# Shaping an antibody interface against a Bowmanella Hpt protein

The target was an Hpt domain-containing protein from Bowmanella, possibly a single domain of it. Its site consisted of several helical stretches and a short loop, with both hydrophobic and charged side chains.

Target sequence: MAIDLSKLSRHVGDISSEDEQDLLSTFHSGLILRHQDVVNAVKQRDWQRLKTLTHSLKSSSLYYGAKQLHLCCEQGEQLAGARQLDLDVIQDWLVSFTKHSQAAQHALAEALAQLEAGHDRT

Starting antibody Fv: VH: EVKLVESGGGLVQPGGSLKLSCATSGFTFSKNYMYWVRQNSEKRLEWVAFISNSGDKTFYADIVKGRFTISRDNAKNTLYLQMSRLKSEDTAMYYCTRREFGFDGDRPAPFAFKDWGQGTLVTVSA VL: DIQMTQTTSSLSASLGDRVTISCRASQDIDEFLNWYQQKPDGTVKLLIFYADFLESGVPSRFSGSGSGTDYSLTISNLEQEDIATYFCQQEDNNLYTFGGGTKLEIL

This is the structural model for those sequences.
Amino acid sequence: MAIDLSKLSRHVGDISSEDEQDLLSTFHSGLILRHQDVVNAVKQRDWQRLKTLTHSLKSSSLYYGAKQLHLCCEQGEQLAGARQLDLDVIQDWLVSFTKHSQAAQHALAEALAQLEAGHDRT
Amino acid sequence: EVKLVESGGGLVQPGGSLKLSCATSGFTFSKNYMYWVRQNSEKRLEWVAFISNSGDKTFYADIVKGRFTISRDNAKNTLYLQMSRLKSEDTAMYYCTRREFGFDGDRPAPFAFKDWGQGTLVTVSA
Amino acid sequence: DIQMTQTTSSLSASLGDRVTISCRASQDIDEFLNWYQQKPDGTVKLLIFYADFLESGVPSRFSGSGSGTDYSLTISNLEQEDIATYFCQQEDNNLYTFGGGTKLEIL
């Protein structure tokens, strides 16, 4: 599962469908933008920016139940903070990050579509 | 400037009642979950009550359940705590606090008690 | 229920020191741990959330760390305004548990 929404419930409790829709929409939009920033940071070899981006995504992905993305961001943060960087390792990491980020984005879009269709009316 | 100002505390006998208020400003009150947290004479902090942004969901710590009622008035940006059948162990400083969700720019908004009032003292004594 | 333990209830240090305050959870809390500062006048501020994210406006001499069950707050280059009691807190489904607090005094 790219997203486990039961993790979000652990932290915010029982919330309305409108609040859930707002939270998921905010994370979805933010993740799309941050993914582009991660790609650009790697292209520009801006390792401090990469470390900052992965650090931020590490915590938000955990709160929203994106466990695979969370683990990937944890690895990326460690790689970006290393004293000596291996560009081949960073490029391999970027492939993995892209896979997990895109999977999370898709799952968020699907969850949002179900909430907007009134799926929770039942 | 975020502000939370508690009022309504005082000295009350066991079995008595008090209603606390928390006037807020500097944030969108109706988009925030609101909480009461208290600190007893031994300086322990404990959560008391929660109310959702619309007020349709409320939860209470077991020790106050059935005696306390949390409510809010979104038109007045005010949180309330109605306390009844007060006991000596309810003696505490009562804080109003809020949680905000989502992102703050590039960073997640904290899922934490983000801002606290100065507190209002409730003393329950025979 | 998750128990939060701060075994050191009081700590003394000198201006400019580095101090570390510990917090232990009774089970793994997945880094969902927050730190608060309570000044002597009773004012409470959020310092750290998600174990190591600094809240806006908090000086960079504060830092958080930890994972699993063991967490810590580090204050480097201690200043007079850091005289306070520090509380850790975990969150789970609207059940919010605080540690007992660590009072920091400056010699």
């Amino acid at each position: 599962m790219a997203i486990d929404l039961s993790k979000l419930s652990r932290h915010v409790g029982d919330i309305s469908s409108e609040d859930e829709q707002d939270l998921l929409s905010t994370f979805h939009s933010g993740l799309i933008l941050r993914h582009q920033d991660v790609v650009n940071a790697v292209k520009q070899r801006d390792w401090q920016r990469l470390k900052t981006l992965t650090h931020s995504l590490k915590s938000s992905s955990l709160y929203y139940g994106a466990k695979q993305l969370h683990l990937c961001c944890e690895q990326g943060e460690q790689l970006a903070g290393a004293r000596q960087l291996d560009l081949d390792v960073i490029q391999d990491w970027l492939v993995s990050f892209t896979k997990h980020s895109q999977a999370a984005q898709h799952a968020l879009a699907e969850a949002l579509a179900q909430l907007e269709a009134g799926h929770d009316r039942t | 400037e975020v502000k939370l100002v508690e009022s309504g505390g005082g000295l009350v006998q066991p079995g008595g009642s008090l209603k606390l208020s928390c006037a807020t400003s500097g944030f969108t009150f109706s988009k925030n979950y609101m909480y009461w947290v208290r600190q007893n004479s031994e300086k322990r902090l404990e959560w008391v009550a929660f109310i959702s942004n619309s007020g349709d969901k409320t939860f209470y710590a077991d020790i106050v359940k059935g005696r306390f009622t949390i409510s809010r008035d979104n038109a007045k940006n005010t949180l309330y705590l109605q306390m009844s059948r007060l006991k000596s162990e309810d003696t505490a400083m009562y804080y109003c606090t809020r949680r905000e969700f989502g992102f703050d720019g590039d960073r997640p908004a904290p899922f934490a008690f983000k801002d606290w009032g100065q507190g209002t003292l409730v003393t329950v004594s025979a | 229920d998750i128990q939060m333990t701060q075994t050191t209830s009081s700590l003394s240090a000198s201006l400019g020191d580095r101090v570390t305050i510990s917090c232990r959870a009774s089970q793994d809390i997945d880094e969902f741990l927050n730190w608060y500062q309570q000044k002597p006048d009773g004012t409470v501020k959020l310092l750290i959330f998600y174990a190591d994210f600094l809240e806006s406006g908090v000086p960079s001499r504060f830092s958080g760390s930890g994972s699993g069950t063991d967490y810590s707050l580090t204050i480097s280059n201690l200043e007079q305004e850091d005289i306070a009691t520090y509380f850790c807190q975990q969150e789970d489904n609207n059940l919010y548990t605080f540690g007992g607090g660590t009072k920091l005094e400056i010699l």

All structures and outcomes here were predicted rather than measured, and real binding may differ. The prefixes H: and L: mark the antibody's heavy and light chains, and unprefixed residues belong to the target. Numbering is sequential along each chain. Each round modified the parent sequence, meaning the best design so far. The first parent had no reliable placement on the target.

## Round 1

H:K57R in CDR-H2, H:E100P in CDR-H3 and L:F53I in CDR-L2 were together computed to be neutral. They kept a positive charge, replaced an acid with rigid proline and removed an aromatic ring. Neither version had a dependable pose, so contacts offered no explanation, and the parent sequence stayed.

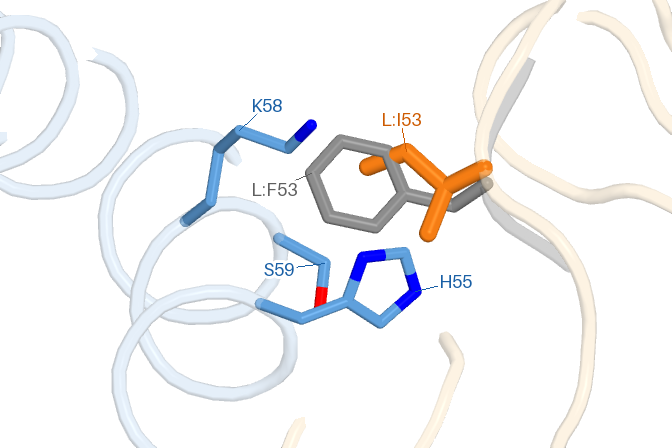
L:F53I is shown near His55, Lys58 and Ser59, with the old binder laid onto the new pose, the old side chain gray, the new orange and target residues blue. The close-ups each come from a single predicted structure, whose polar contacts are dashed; some don't hold up in repeat predictions, and the text doesn't count them.

## Round 2

The CDR-H3 swaps H:F101I, H:G102T and H:G105F made essentially no computed difference. Replacing glycines generally restricts a loop, but the antibody's placement remained uncertain, and the swaps were dropped.

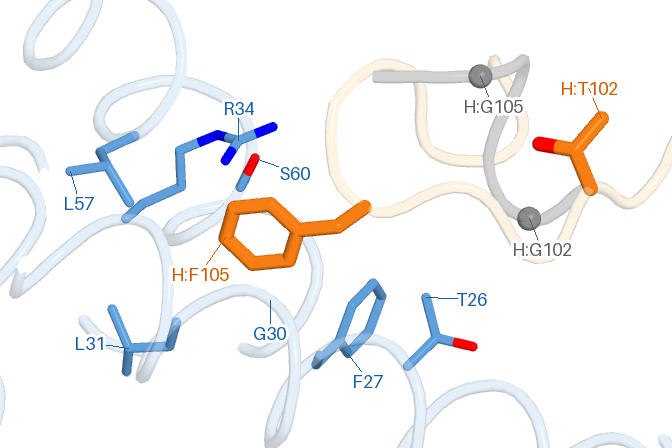
H:G105F and H:G102T appear near Phe27, Arg34 and Leu57, with the old binder laid onto the new pose.

## Round 3

Combining H:Y33N in CDR-H1 with H:F101V and H:R107T in CDR-H3 was computed to be unfavorable. This discarded set gave up two aromatic rings and a positive charge, though without a trustworthy pose the setback could not be traced to contacts.

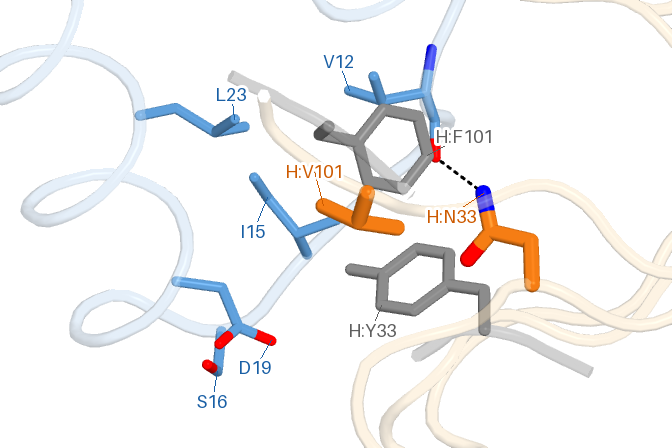
H:Y33N and H:F101V are drawn with Val12, Ile15, Asp19 and Leu23.

## Round 4

On its own, H:R107K came out neutral. The lysine preserved the positive charge and only grazed Ser56, while the parent's arginine could not be placed reliably. Arginine was retained.

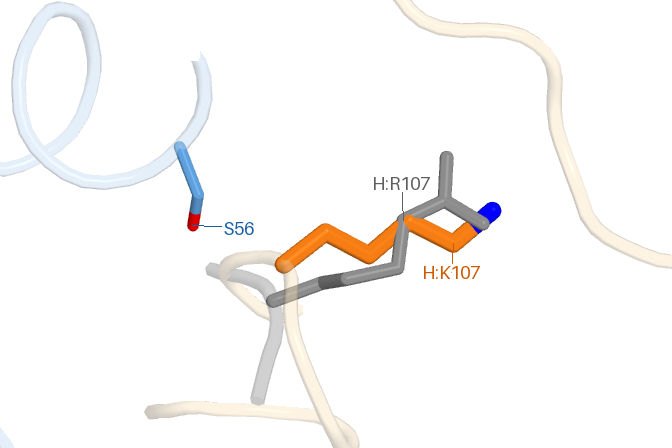
H:R107K is shown beside Ser56.

## Round 5

An unfavorable result was computed for H:N53L in CDR-H2, L:F32N in CDR-L1 and L:D92Q in CDR-L3. The heavy chain gained a hydrophobic group, and the light chain lost a ring and a charge. Both poses were too uncertain to reveal the cause, and the parent stood.

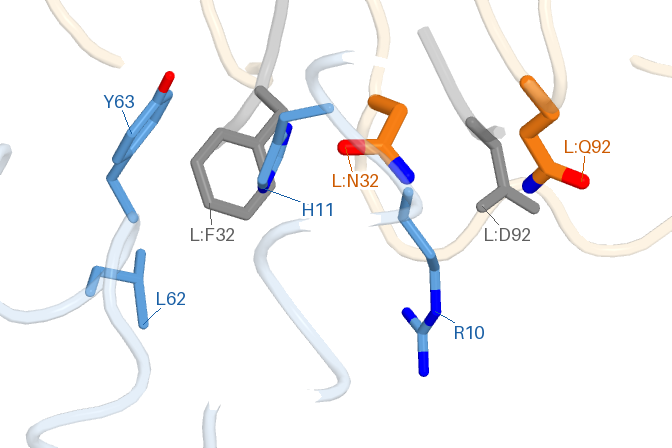
L:F32N and L:D92Q appear with Arg10, His11, Leu62 and Tyr63.

## Round 6

The single CDR-H3 swap H:A109H was computed to be favorable and entered the parent sequence. The antibody now had a defined pose, yet H:His109 made no persistent contact with the target. The larger, polar side chain may have influenced the loop's shape, but direct contacts did not explain the gain.

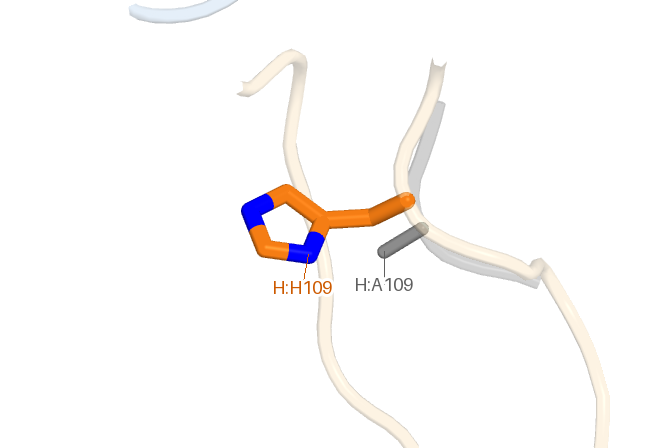
H:A109H is shown with no target residue near enough to draw.

## Round 7

H:P108A in CDR-H3, L:F32Y in CDR-L1 and L:Y50E in CDR-L2 were computed to be unfavorable and were not kept. In the parent, H:Pro108 rested against Ser56, L:Phe32 against His11, Leu62 and Tyr63, and L:Tyr50 against Ser59. The variant lost its defined pose. A looser loop, an added hydroxyl or an acid in place of a ring could each have disturbed this packing.

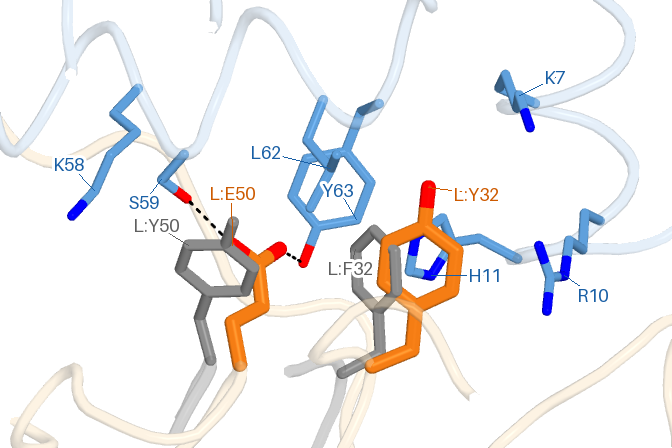
L:F32Y and L:Y50E are drawn with His11, Ser59, Leu62 and Tyr63.

## Round 8

The set H:F103T, L:D30W and L:F32V was computed to be strongly unfavorable. H:Phe103 in CDR-H3 had nestled among Phe27, Gly30, Arg34, Leu57 and Ser60, whereas L:Asp30 in CDR-L1 had only brushed Lys7 and Leu62. The variant could not be placed reliably and was discarded. Shrinking two well-packed phenylalanines was a plausible cause, although the bulky tryptophan may also have contributed.

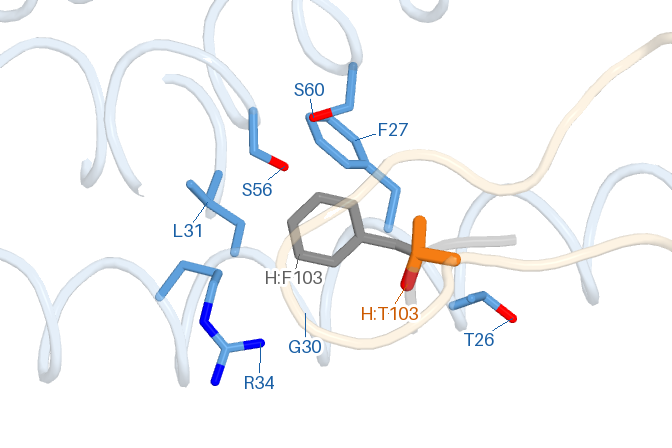
H:F103T appears among Phe27, Gly30, Arg34 and Ser60.

## Round 9

With H:F59Y, L:D52E and L:D92Y, the computed outcome was neutral, leaving the parent unchanged. In CDR-H2, H:Tyr59 kept the packing against Asp14 and added a hydrogen bond to its backbone. In CDR-L2, the longer L:Glu52 exchanged a glancing contact with His55 for a salt bridge to Lys58. L:Tyr92 preserved backbone hydrogen bonds to Arg10 and His11 but replaced the Arg10 salt bridge with packing. Gains and losses may have cancelled.

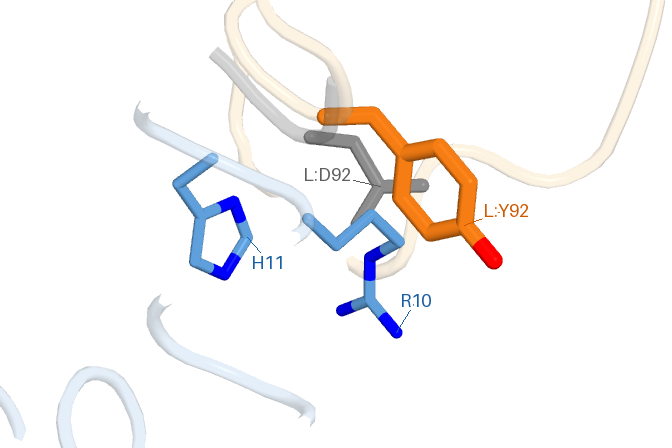
L:D92Y is shown with Arg10 and His11.

## Round 10

H:S52T and H:S54R in CDR-H2, with H:G105P in CDR-H3, were computed to be favorable, and all were carried forward. H:Ser52 had scarcely reached Asp19, but threonine hydrogen-bonded to it. H:Ser54 had lacked a steady partner, whereas arginine lay against Glu18 and formed salt bridges with Glu18, Asp19 and Asp22. H:Pro105 kept glycine's backbone hydrogen bond to Arg34.

Elsewhere, H:Asp106 lost both a backbone hydrogen bond to Ser56 and a potentially repulsive approach to Asp37. Matching a positive charge to the acidic helix was the likeliest benefit, though no swap was tested alone.

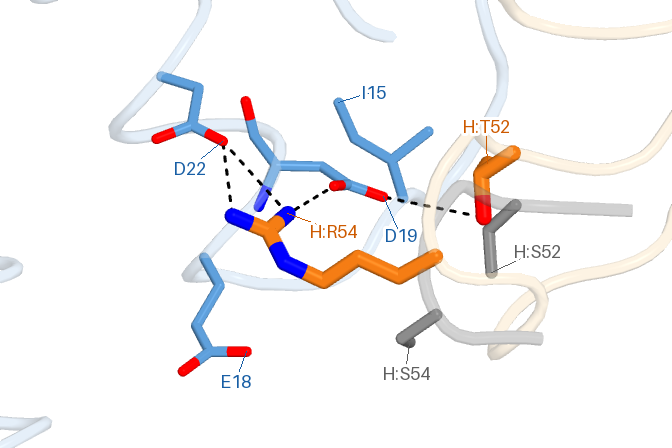
H:S54R and H:S52T are drawn with Ile15, Glu18, Asp19 and Asp22.

## Round 11

Together, H:F101W, L:F32V and L:D92W were computed to be unfavorable, so the parent remained. H:Trp101 extended the old Leu23 contact to Leu8 and Val12. However, L:Val32 touched only His11, giving up Leu62 and Tyr63, and L:Trp92 leaned on Arg10 without the salt bridge. The light-chain losses may have outweighed the added hydrophobic packing.

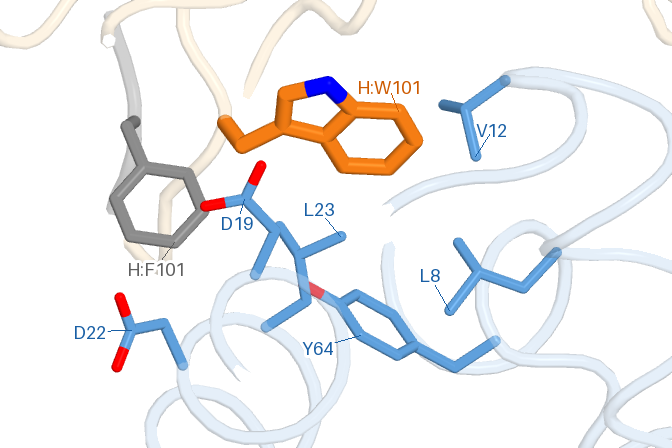
H:F101W appears with Leu8, Val12, Leu23 and Tyr64.

## Round 12

The computed effect of H:F50V, H:D106E and L:F53S was unfavorable, and they were dropped. H:Val50 in CDR-H2 lost a marginal contact with Val12, while H:Glu106 in CDR-H3 maintained the salt bridge to Arg49. L:Ser53 hydrogen-bonded to His55, where phenylalanine had covered His55 and Ser56. Lost aromatic bulk might explain the decline, which came despite new CDR-H3 contacts with Phe27, His55 and Ser56.

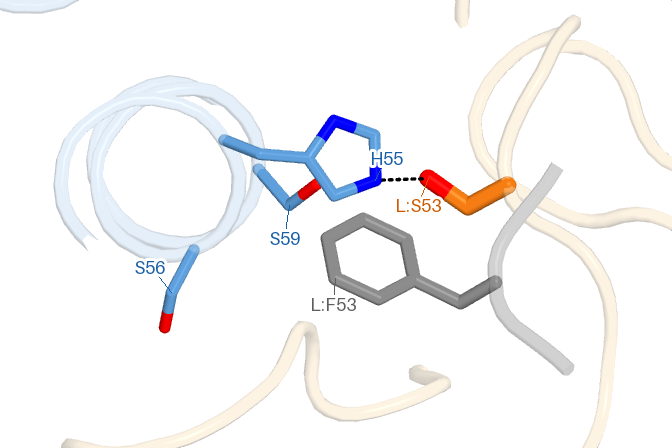
L:F53S is shown near His55, Ser56 and Ser59.

## Round 13

L:D30M, L:F32M and L:E91W were computed to be markedly unfavorable. In the parent, L:Asp30 lay against Leu62, L:Phe32 spanned His11, Leu62 and Tyr63, and L:Glu91 in CDR-L3 made a backbone hydrogen bond to His11. No dependable pose survived, and the set was rejected. Flexible methionine may have substituted poorly for a flat ring, or tryptophan may have crowded His11.

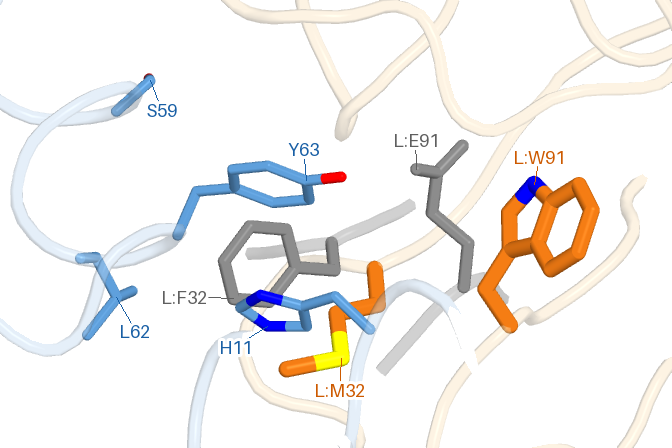
L:F32M and L:E91W are drawn with His11, Ser59, Leu62 and Tyr63.

## Round 14

For H:K57W, H:P105W and L:N94H, the computed result was strongly unfavorable, and the parent was kept. H:Lys57 had rested on Ile15, and the H:Pro105 backbone had hydrogen-bonded to Arg34. L:Asn94 in CDR-L3 had touched Val12 and shared a backbone-to-backbone hydrogen bond with Arg10. The variant's placement became uncertain, perhaps because the larger rings did not fit these close approaches.

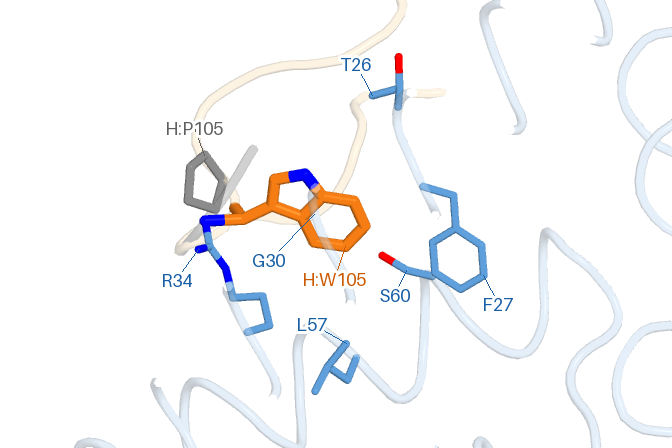
H:P105W appears near Thr26, Phe27, Gly30 and Arg34.

## Round 15

H:F111W in CDR-H3, with L:Y50T and L:D52S in CDR-L2, was computed to be favorable, and the set was adopted. H:Phe111 had contacted only Tyr63, but the larger tryptophan packed against Leu8, Val12, Tyr63 and Tyr64 and made a backbone hydrogen bond to Tyr63. L:Thr50 met Leu62 and Tyr63, where tyrosine had met Lys58 and Ser59. L:Ser52 gave up the hydrogen bond to His55 and found no steady partner.

Nearby, H:Arg99 gained a hydrogen bond to the His11 backbone and H:Phe103 gained packing against Phe27, while H:Pro105 lost its hydrogen bond to Arg34. Fuller coverage of the hydrophobic patch probably helped, although tryptophan's contribution was not isolated.

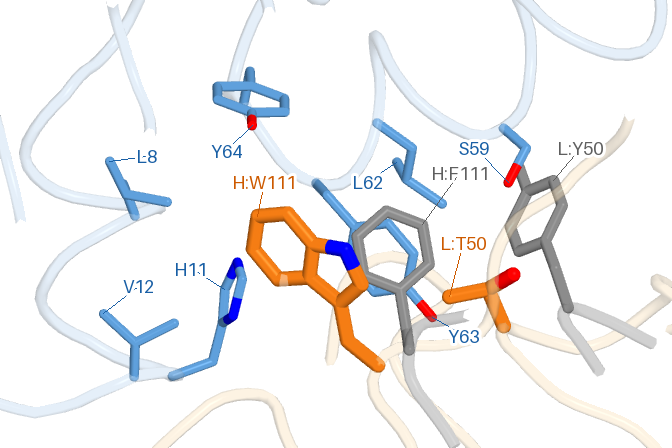
H:F111W and L:Y50T are shown with Leu8, Val12, Leu62, Tyr63 and Tyr64.

## The resulting design

The best design combined H:S52T, H:S54R, H:G105P, H:A109H, H:F111W, L:Y50T and L:D52S. It was computed to be far more favorable than the start, with a confidently predicted interface.

Final sequence: VH: EVKLVESGGGLVQPGGSLKLSCATSGFTFSKNYMYWVRQNSEKRLEWVAFITNRGDKTFYADIVKGRFTISRDNAKNTLYLQMSRLKSEDTAMYYCTRREFGFDPDRPHPWAFKDWGQGTLVTVSA VL: DIQMTQTTSSLSASLGDRVTISCRASQDIDEFLNWYQQKPDGTVKLLIFTASFLESGVPSRFSGSGSGTDYSLTISNLEQEDIATYFCQQEDNNLYTFGGGTKLEIL

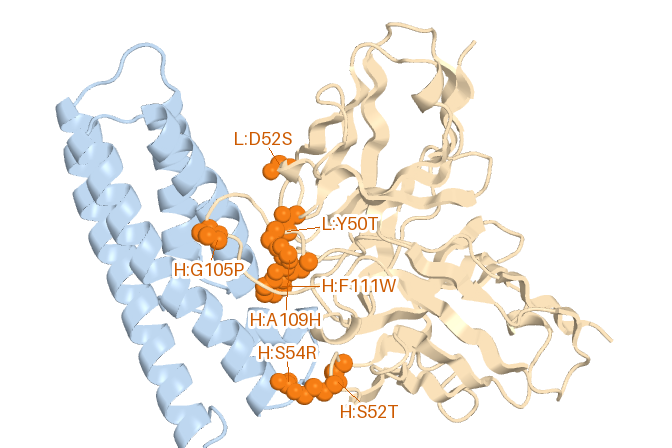
The whole final complex is shown with the target pale blue, the binder pale orange and side chains that differ from the start as orange spheres.

## What this target wanted from a binder

The predictions favored an aromatic core, with H:Phe101 against Val12 and Leu23, H:Phe103 against Phe27 and Leu57, and H:Trp111 across Leu8, Val12, Tyr63 and Tyr64. L:Phe32 and the compact L:Thr50 covered Leu62 and Tyr63, while the rings of H:Pro108 and L:Phe53 lay along His55 and Ser59. H:His109, the only improvement demonstrated by a lone swap, seemed to act indirectly.

Around that core, the favored design matched charges. H:Arg54 faced Glu18 and Asp19, L:Asp30 faced Lys7 and Lys67, and L:Asp92 faced Arg10. Hydrogen bonds linked H:Tyr33 to Asp19, H:Lys57 to the Asp14 backbone and H:Arg99 to the His11 backbone.

The predictions argued against replacing L:Phe32, shrinking H:Phe103 or introducing tryptophan at close contacts such as H:Pro105 and L:Glu91, although each warning came from combined swaps. Added bulk appeared most useful where it covered hydrophobic surface while leaving the aromatic core and neighboring charge pairs in place.